# Mutating a minibinder against an Fe-S oxidoreductase

The target is an Fe-S oxidoreductase from Thermotogaceae, possibly a single domain of the enzyme. Its binding site is mostly helical and combines nonpolar side chains with acidic and polar ones.

Target sequence: MWRQLESLSRQVSNIYEELDSLHDALDASCNGCRECCKTAARNIEATILEFVPLALHLVESEQFDFWFTKVQTATPNDRCVLFADESIKIEGGCSLHRYRPLVCRLFSASYVRRKNNVEILSCRFLKADLSKKIDRLVEAQAYFDRLYDIDPYLAVQRRDINTAFREALEYVGMKLLLNTPPFLPFAS

Starting binder, 63 residues: MSPGERALAELLQAVEDAGIELTPFRLRFARLRYEKKARENPGDTDAVVAFLQSLTDTVRANA

This is the structural model for those sequences.
Amino acid sequence: MWRQLESLSRQVSNIYEELDSLHDALDASCNGCRECCKTAARNIEATILEFVPLALHLVESEQFDFWFTKVQTATPNDRCVLFADESIKIEGGCSLHRYRPLVCRLFSASYVRRKNNVEILSCRFLKADLSKKIDRLVEAQAYFDRLYDIDPYLAVQRRDINTAFREALEYVGMKLLLNTPPFLPFAS
Amino acid sequence: MSPGERALAELLQAVEDAGIELTPFRLRFARLRYEKKARENPGDTDAVVAFLQSLTDTVRANA
């Protein structure tokens, strides 16, 4: 049970490491304005599987209870629960940027094929630069397909990012209720 | 005590009997899942009890 969850997390994390390397290689000049995250969670869709690595990290770092409690009141009309106020100097405006889901990593690194064209998934500020680098971008659908191949059940339904995060914590939380993880449980 | 509350108490007892510590988190999580199941099945006490019993059965089978 817990070993299967760790295996899923490793497979998803390998995809994330690949995309992080792509971001480094692209060297696109994001000015840190956080405008892409200043939107309702309903406008950013993710799956449960995308949040499995973060959920395990929160268990291991004894932050699970804090975020589980916080996400219970987060709605699709709120901003992403991980969004950090601009007064906090955190990379990319995300409280847990290292563990952000696939959809956030594809942004400014990928394109979507349309019937007659290619649409770069980017903010308006980076689109011109990324258009010059289109041969270095990845196709977003290929990565969504890779998630589906890892676990169709956890990757089949897209929902707003707050609901996806809450459901991922509920999924991992059920494992915590019914079993003791192989590492030390968080304090009672 | 309602049938749902009794089923929740049995689940928590089964968790403790299996040697799993009932931390404040586990207690809160179990109650939240019970309440969520009840909200999703208004007026259907049998569905809530069956859900909690299935979790109890799982814990006992893994013990």
């Amino acid at each position: 049970m817990w070993r299967q969850l760790e295996s899923l997390s490793r497979q998803v994390s390998n995809i994330y490491e690949e995309l992080d390397s792509l971001h480094d290689a692209l060297d696109a000049s994001c000015n840190g304005c956080r405008e892409c995250c200043k939107t309702a969670a309903r406008n950013i869709e993710a799956t449960i599987l995308e949040f499995v690595p973060l959920a395990l990290h929160l268990v291991e770092s004894e932050q699970f209870d804090f975020w589980f409690t916080k996400v219970q009141t987060a709605t699709p009309n709120d901003r992403c629960v991980l969004f950090a106020d601009e007064s906090i100097k955190i990379e990319g405006g995300c409280s847990l940027h290292r563990y952000r889901p696939l959809v956030c990593r594809l942004f400014s690194a990928s394109y979507v094929r349309r019937k007659n064209n290619v649409e770069i998934l980017s903010c308006r500020f980076l689109k011109a630069d990324l258009s010059k680098k289109i041969d270095r971008l990845v196709e977003a659908q290929a990565y969504f397909d890779r998630l589906y191949d890892i676990d169709p059940y956890l990757a089949v339904q897209r929902r707003d990012i707050n609901t996806a995060f809450r459901e991922a914590l509920e999924y991992v939380g059920m494992k915590l209720l019914l079993n003791t993880p192989p590492f030390l449980p968080f304090a009672s | 005590m309602s049938p749902g509350e009794r089923a929740l108490a049995e689940l928590l007892q089964a968790v403790e009997d299996a040697g799993i510590e009932l931390t404040p988190f586990r207690l809160r999580f179990a109650r939240l899942r019970y309440e969520k199941k009840a909200r999703e099945n208004p007026g259907d006490t049998d569905a809530v009890v069956a859900f909690l019993q299935s979790l109890t059965d799982t814990v006992r089978a893994n013990a």

The binder initially engages mainly through its second helix, whose Phe25 and Phe29 lie against a target surface that includes Phe64, Phe68, Met174, Leu176 and Leu177. Each trial makes two mutations in the working design, the best binder so far. All structures and binding effects described here are calculated, not measured.

## 1. Positions 15 and 29

Valine 15 to arginine and phenylalanine 29 to valine make predicted affinity fall sharply. Val15, in the first helix, only grazes target Leu177, whereas Phe29 rests against target Phe68, Glu170, Gly173, Met174 and Leu177. The variant cannot be placed reliably. Valine is probably too small to cover that surface, although the new arginine may also contribute.

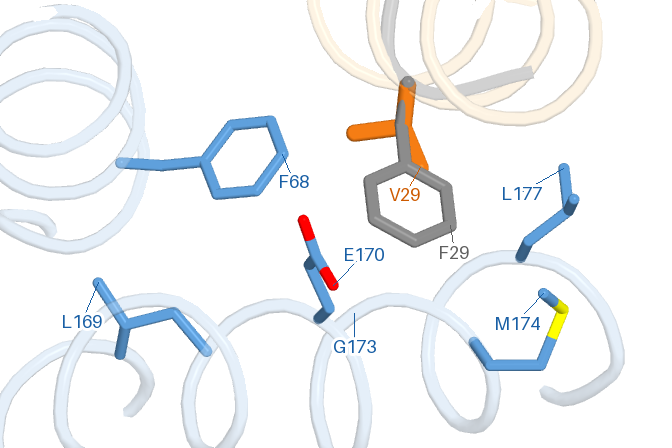
Phenylalanine 29 to valine, overlaid on the earlier pose near target Phe68, Met174 and Leu177, with the old side chain gray, the new one orange and target residues blue. Each close-up shows one of several predicted models, with close polar atoms joined by dashes; the text goes by what most predictions agree on, which may be fewer bonds.

## 2. Positions 36 and 57

With lysine 36 to arginine and aspartate 57 to glutamate, the binder is predicted to bind much more tightly. Lys36, in the second helix, forms a salt bridge with target Glu170. Arg36 instead hydrogen-bonds to the backbone of target Gln72 and lies against target Arg166 despite their like charges, while binder Arg33 takes over the salt bridge. Position 57 makes no lasting contact with either side chain. The richer polar network may explain the gain, though neither mutation is tested alone. Both enter the working design.

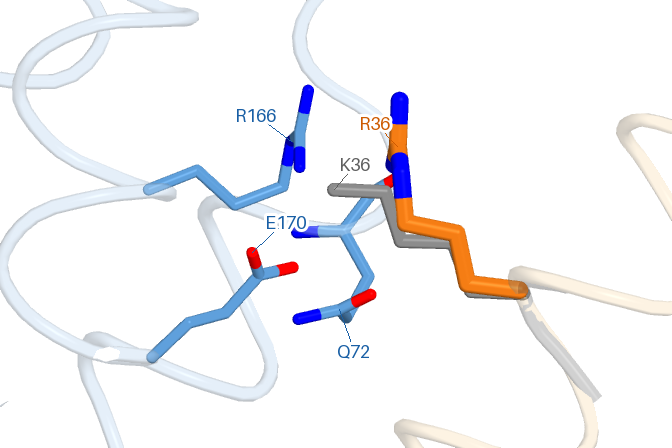
Lysine 36 to arginine near target Gln72, Arg166 and Glu170, with the old binder overlaid on the new pose.

## 3. Positions 25 and 29

Changing phenylalanine 25 to leucine and phenylalanine 29 to leucine is predicted to be very harmful. Phe25 touches target Phe64 and Leu176, and Phe29 spans the adjoining nonpolar surface. With leucines there, no dependable pose emerges, which suggests that hydrophobicity cannot replace the size and flatness of the rings.

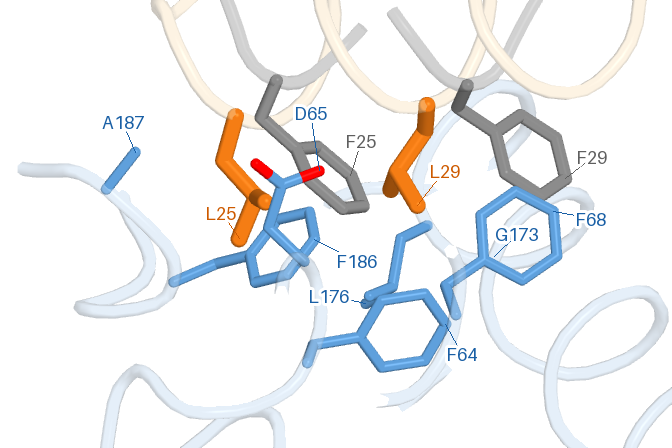
Phenylalanines 25 and 29 to leucine, with target Phe64, Phe68, Gly173 and Leu176.

## 4. Positions 28 and 29

Computed binding goes down steeply with arginine 28 to glutamine and phenylalanine 29 to arginine. Arg28, in the second helix, forms a salt bridge with target Asp65 and a hydrogen bond with target Thr69. Glutamine cannot supply that charge, while arginine at 29 brings charge to a largely nonpolar patch. Either could explain why the binding mode becomes uncertain.

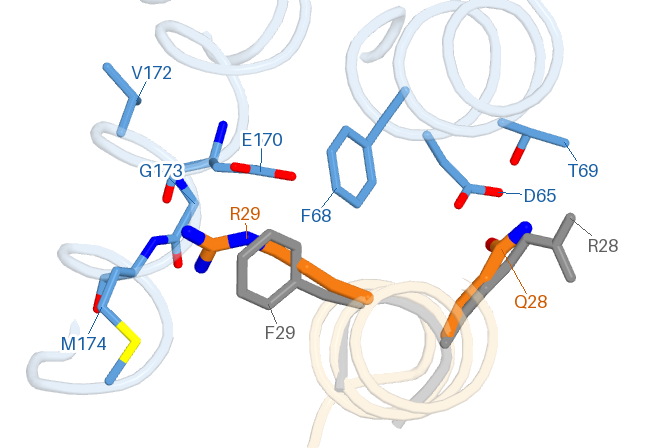
Phenylalanine 29 to arginine and arginine 28 to glutamine, overlaid on the earlier pose near target Asp65, Phe68 and Met174.

## 5. Positions 29 and 55

Phenylalanine 29 to lysine with leucine 55 to tryptophan is expected to reduce affinity greatly. Both original residues touch target Met174, Leu55 doing so from the third helix. The variant has no trustworthy pose. Lysine is costly to bury and tryptophan may be too bulky, but their effects cannot be separated.

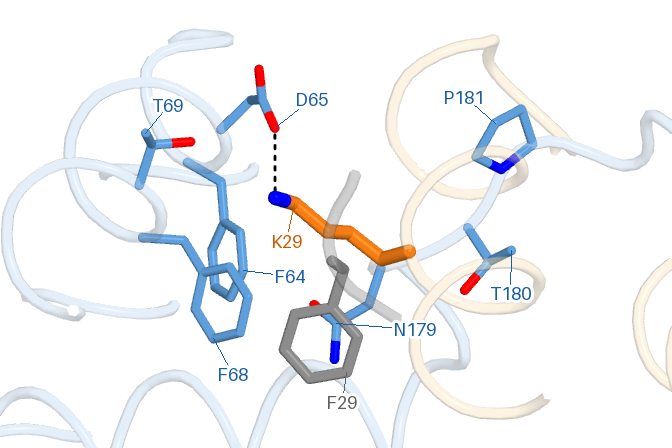
Phenylalanine 29 to lysine, shown with target Phe64, Asp65, Phe68 and Thr69.

## 6. Positions 26 and 36

Predicted affinity falls far after arginine 26 to histidine and arginine 36 to tyrosine. His26 keeps the hydrogen bonds to the target backbone at Leu176 and Asn179 but loses the one to target Thr180. Tyr36 leans on target Gln72 without bonding to its backbone, and the salt bridge between binder Arg33 and target Glu170 disappears. The thinner polar network is a likely cause.

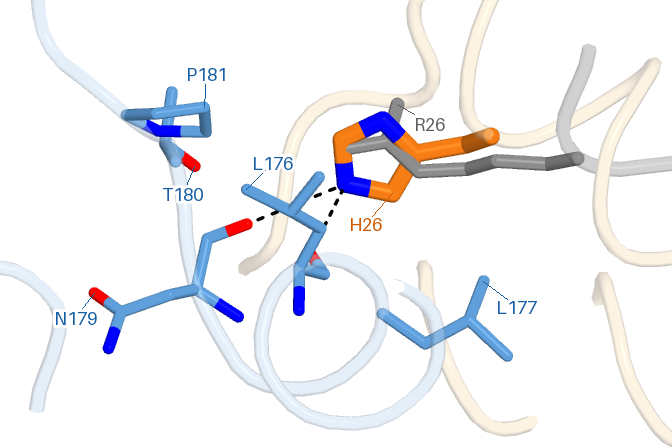
Arginine 26 to histidine beside target Leu176, Leu177, Asn179 and Thr180.

## 7. Positions 20 and 28

The pairing of isoleucine 20 to proline and arginine 28 to methionine is predicted to bind far more weakly. Ile20, in the loop before the second helix, touches target Leu178. Proline may distort that loop, and methionine cannot form a salt bridge with target Asp65. The model finds no convincing placement.

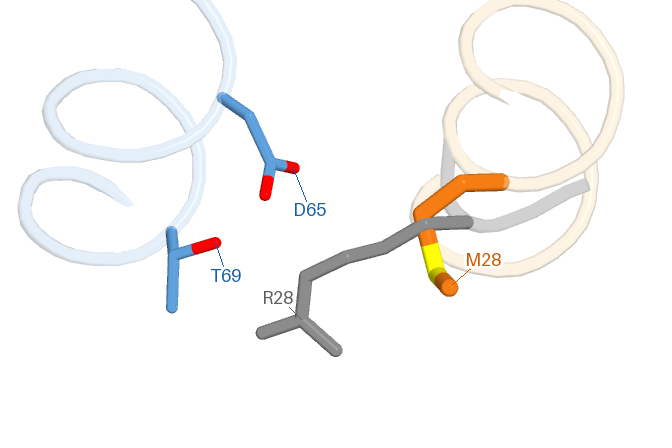
Arginine 28 to methionine, overlaid on the earlier pose near target Asp65 and Thr69.

## 8. Positions 28 and 55

Arginine 28 to leucine and leucine 55 to alanine send computed binding down by a wide margin. The binder adopts a different pose, with Leu28 against target Val112 and Phe144, while Ala55 has no stable contact. Losing both the charge pair with target Asp65 and the packing against target Met174 plausibly leaves too little to favor the original placement.

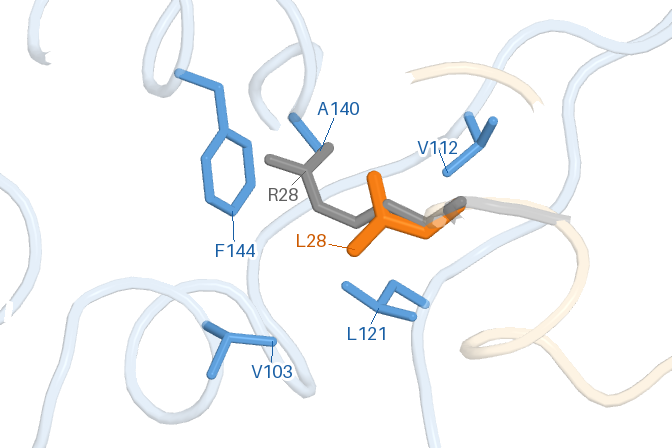
Arginine 28 to leucine near target Val112 and Phe144, with the old binder overlaid on the new pose.

## 9. Positions 20 and 32

Isoleucine 20 to phenylalanine with leucine 32 to phenylalanine is predicted to be strongly harmful. Both rings extend existing contacts: position 20 adds target Asn179 to Leu178, and position 32, in the second helix, adds target Thr69 and Gln72 to Phe68. Binder Arg26 loses its hydrogen bond to target Thr180, but binder Arg36 gains one to target Gln72. These contacts do not explain so large a drop.

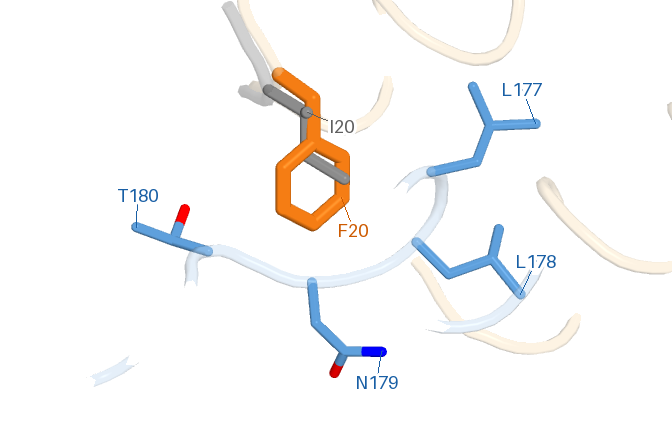
Isoleucine 20 to phenylalanine beside target Leu177, Leu178 and Asn179.

## 10. Positions 26 and 28

For arginine 26 to leucine and arginine 28 to methionine, predicted affinity falls heavily. Leu26 still touches target Leu177, and Met28 lies against target Asp65 and Phe68, but the arginines' hydrogen bonds and salt bridge are gone. Nonpolar contact appears to be a poor substitute where the target offers backbone carbonyls and a carboxylate.

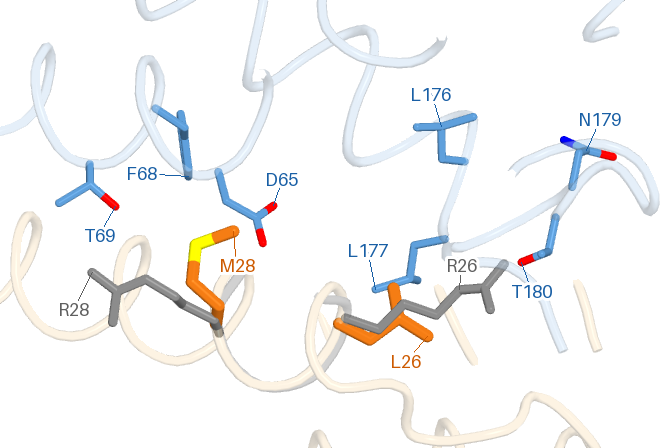
Arginine 26 to leucine and arginine 28 to methionine, with target Asp65, Phe68 and Leu177.

## 11. Positions 25 and 26

Phenylalanine 25 to tyrosine and arginine 26 to methionine are together expected to reduce affinity substantially. Tyr25 leaves target Phe64 and Leu176 for Asp65, perhaps because its hydroxyl is hard to bury. Met26 stays against target Leu176, Leu177 and Thr180 but makes none of the arginine's hydrogen bonds.

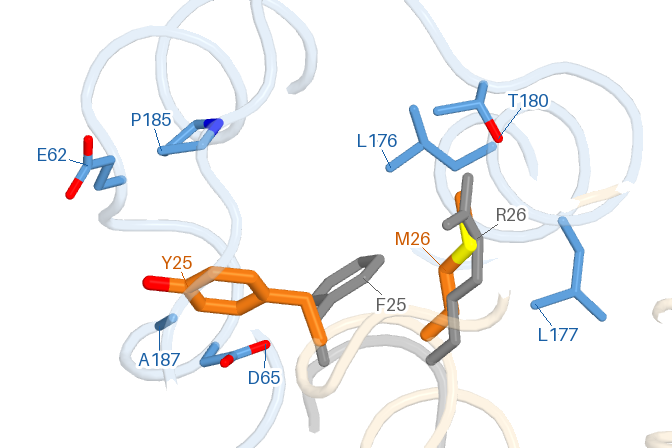
Arginine 26 to methionine and phenylalanine 25 to tyrosine, near target Asp65, Leu176, Leu177 and Thr180.

## 12. Positions 22 and 27

Leucine 22 to lysine and leucine 27 to lysine make predicted affinity rise sharply. Neither leucine has a persistent target contact, nor does Lys27 in the second helix. In a shifted pose, Lys22 and its loop neighbor Glu21 lie against target Trp2, and binder Phe25 gains target Val59 and Gly173. Binder Arg26 gives up its bonds to target Asn179 and Thr180.

Lysine can lay its hydrocarbon stem on an aromatic ring while keeping its charge in water. That contact and the fuller seating of Phe25 may underlie the gain. Both lysines join the working design.

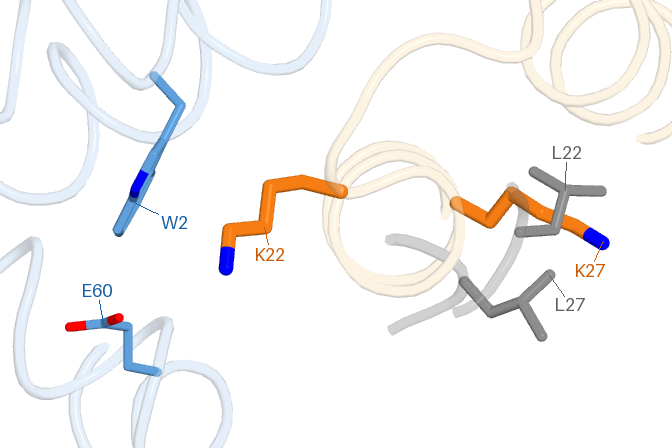
Leucines 22 and 27 to lysine, with target Trp2 and Glu60 and the old binder overlaid on the new pose.

## 13. Positions 30 and 55

With alanine 30 to phenylalanine and leucine 55 to phenylalanine, computed binding goes down markedly. Ala30, in the second helix, sits against target Leu177. Phe30 also reaches target Met174, and position 55 moves from target Leu178 to Met174. The pose shifts and the binder's loop loses target Trp2 and Asn179, suggesting that the added bulk displaces it.

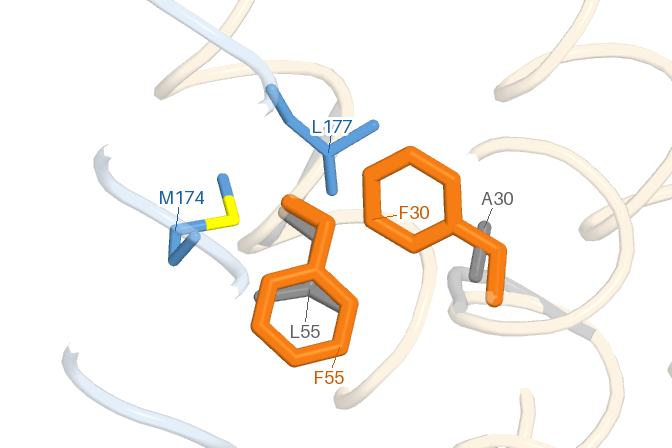
Alanine 30 and leucine 55 to phenylalanine near target Met174 and Leu177, with the old binder overlaid on the new pose.

## 14. Positions 21 and 62

Glutamate 21 to methionine plus asparagine 62 to methionine is predicted to bind much more weakly. Asn62, near the end of the third helix, hydrogen-bonds to the backbone of target Leu178 and, through its own backbone, to target Asn179. Met62 merely touches Leu178. As the pose shifts, Met21 and Lys22 both lose target Trp2. Losses at either place could account for the result.

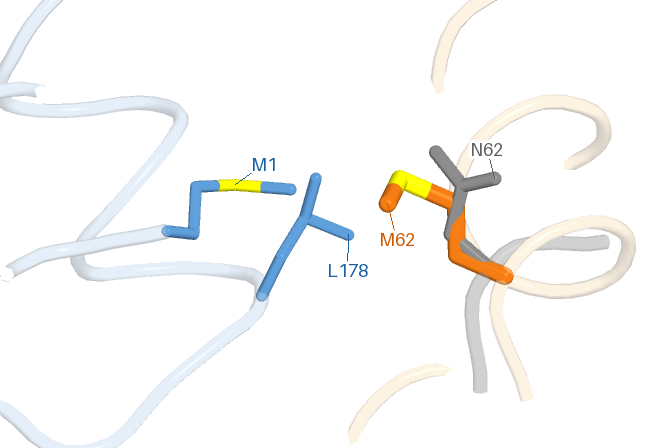
Asparagine 62 to methionine near target Met1 and Leu178, with the old binder overlaid on the new pose.

## 15. Positions 25 and 59

Predicted affinity falls with phenylalanine 25 to leucine and valine 59 to isoleucine, though less steeply than in the preceding trial. Binder Ile59, in the third helix, keeps the valine's contacts with target Leu177 and Leu178. Leu25 retains target Phe64 and Leu176 but no longer reaches target Val59 or Gly173, and the loop releases target Trp2. Incomplete filling at 25 seems the likelier cause.

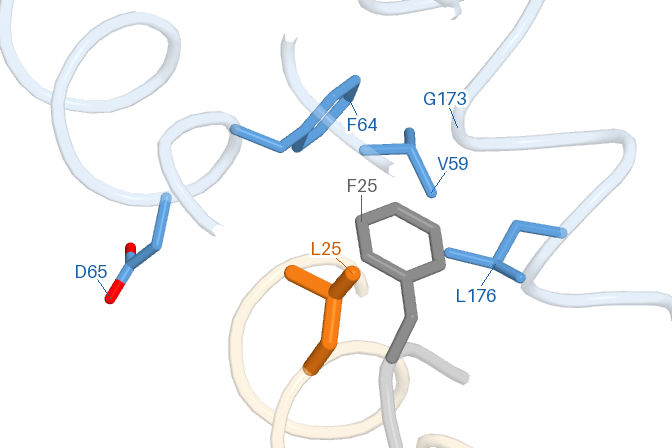
Phenylalanine 25 to leucine among target Val59, Phe64, Gly173 and Leu176.

## 16. Positions 25 and 55

Combining phenylalanine 25 to tyrosine with leucine 55 to valine is predicted to be highly harmful. Tyr25 keeps target Leu176 but trades target Val59, Phe64 and Gly173 for Phe186. Val55 touches target Met174 instead of Leu178. In the shifted pose, binder Arg26 regains its bonds to target Asn179 and Thr180, which apparently cannot offset the displaced ring and the lost contact with target Trp2.

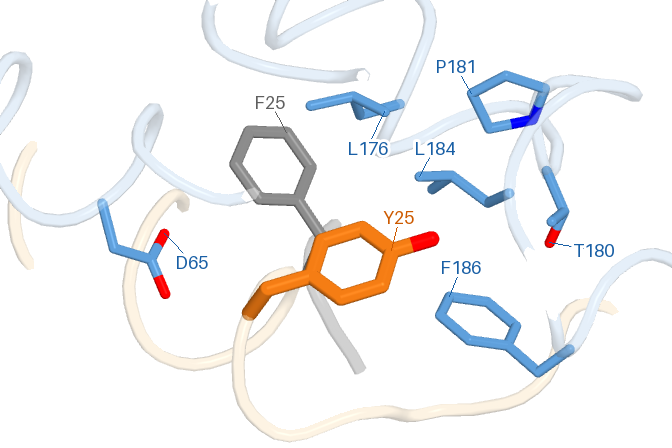
Phenylalanine 25 to tyrosine near target Asp65, Leu176 and Phe186, with the old binder overlaid on the new pose.

## 17. Positions 22 and 32

Lysine 22 to phenylalanine and leucine 32 to tyrosine are expected to reduce affinity considerably. Phe22 abandons target Trp2 for target Val59, Glu60 and Leu176. Tyr32 keeps target Phe68 but loses Asp65, and binder Arg36 no longer bonds to target Gln72. Together with trial 9, this hints that a ring fits poorly at 32, though both trials include another mutation.

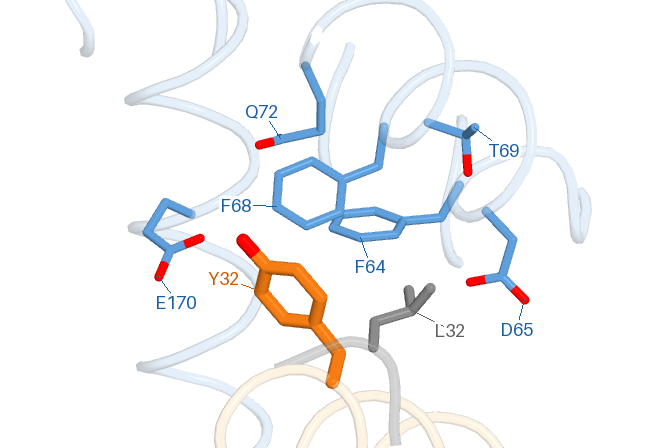
Leucine 32 to tyrosine beside target Asp65, Phe68 and Gln72.

## 18. Positions 25 and 30

Computed binding goes far down with phenylalanine 25 to tyrosine and alanine 30 to methionine. Tyr25 again leaves target Phe64, settling against target Asp65 and Phe186, while Met30 reaches beyond target Leu177 to Met174. The pose shifts and the loop loses target Trp2. A misfitting hydroxyl and crowding at 30 would both agree with earlier trials.

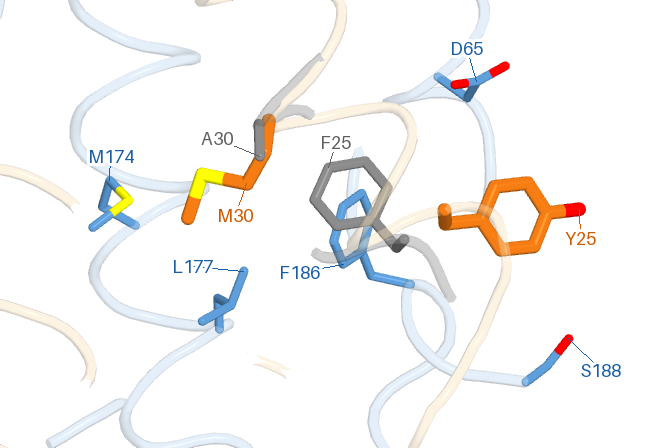
Phenylalanine 25 to tyrosine and alanine 30 to methionine near target Asp65, Met174, Leu177 and Phe186, with the old binder overlaid on the new pose.

## The final design and what the target favors

The best design comes from trial 12 and carries Lys22, Lys27, Arg36 and Glu57. It has a confidently modelled interface and is predicted to bind far more tightly than the starting binder.

Final sequence: MSPGERALAELLQAVEDAGIEKTPFRKRFARLRYERKARENPGDTDAVVAFLQSLTETVRANA

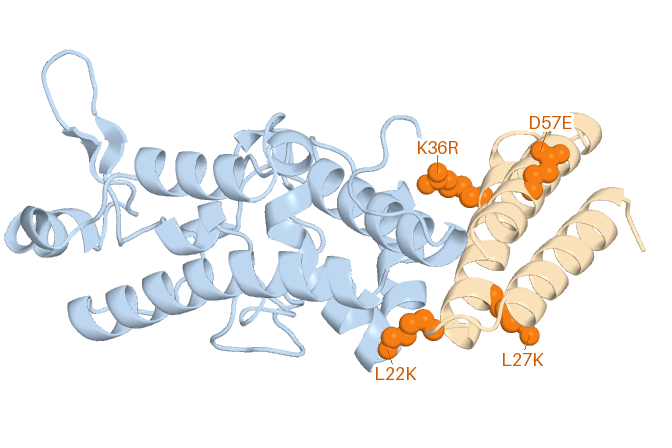
The whole final complex, with the target pale blue, the binder pale orange and side chains that differ from the start as orange spheres.

Because every mutation comes paired, preferences at single positions are inferences. The predictions favor phenylalanine at binder positions 25 and 29, covering the target's nonpolar surface around Phe64, Phe68, Gly173, Leu176 and Leu177. Compact residues surround this core: binder Ala30 against target Leu177, binder Leu32 against target Phe68, and binder Leu55 and Val59 against target Leu178.

At the rim, the predictions favor polar side chains with specific partners. Binder Arg26 bonds to the target backbone at Leu176 and Leu177, and binder Arg28 pairs with target Asp65. Binder Arg36 now engages both Gln72 and Glu170 of the target, while binder Asn62 holds target Leu178 and Asn179. In the loop, binder Glu21 and Lys22 rest on target Trp2.

The changes to avoid, on these predictions, are smaller or charged residues in place of the core rings, tyrosine at 25, added bulk at 30, 32 or 55, and nonpolar replacements for the rim's hydrogen-bonding residues.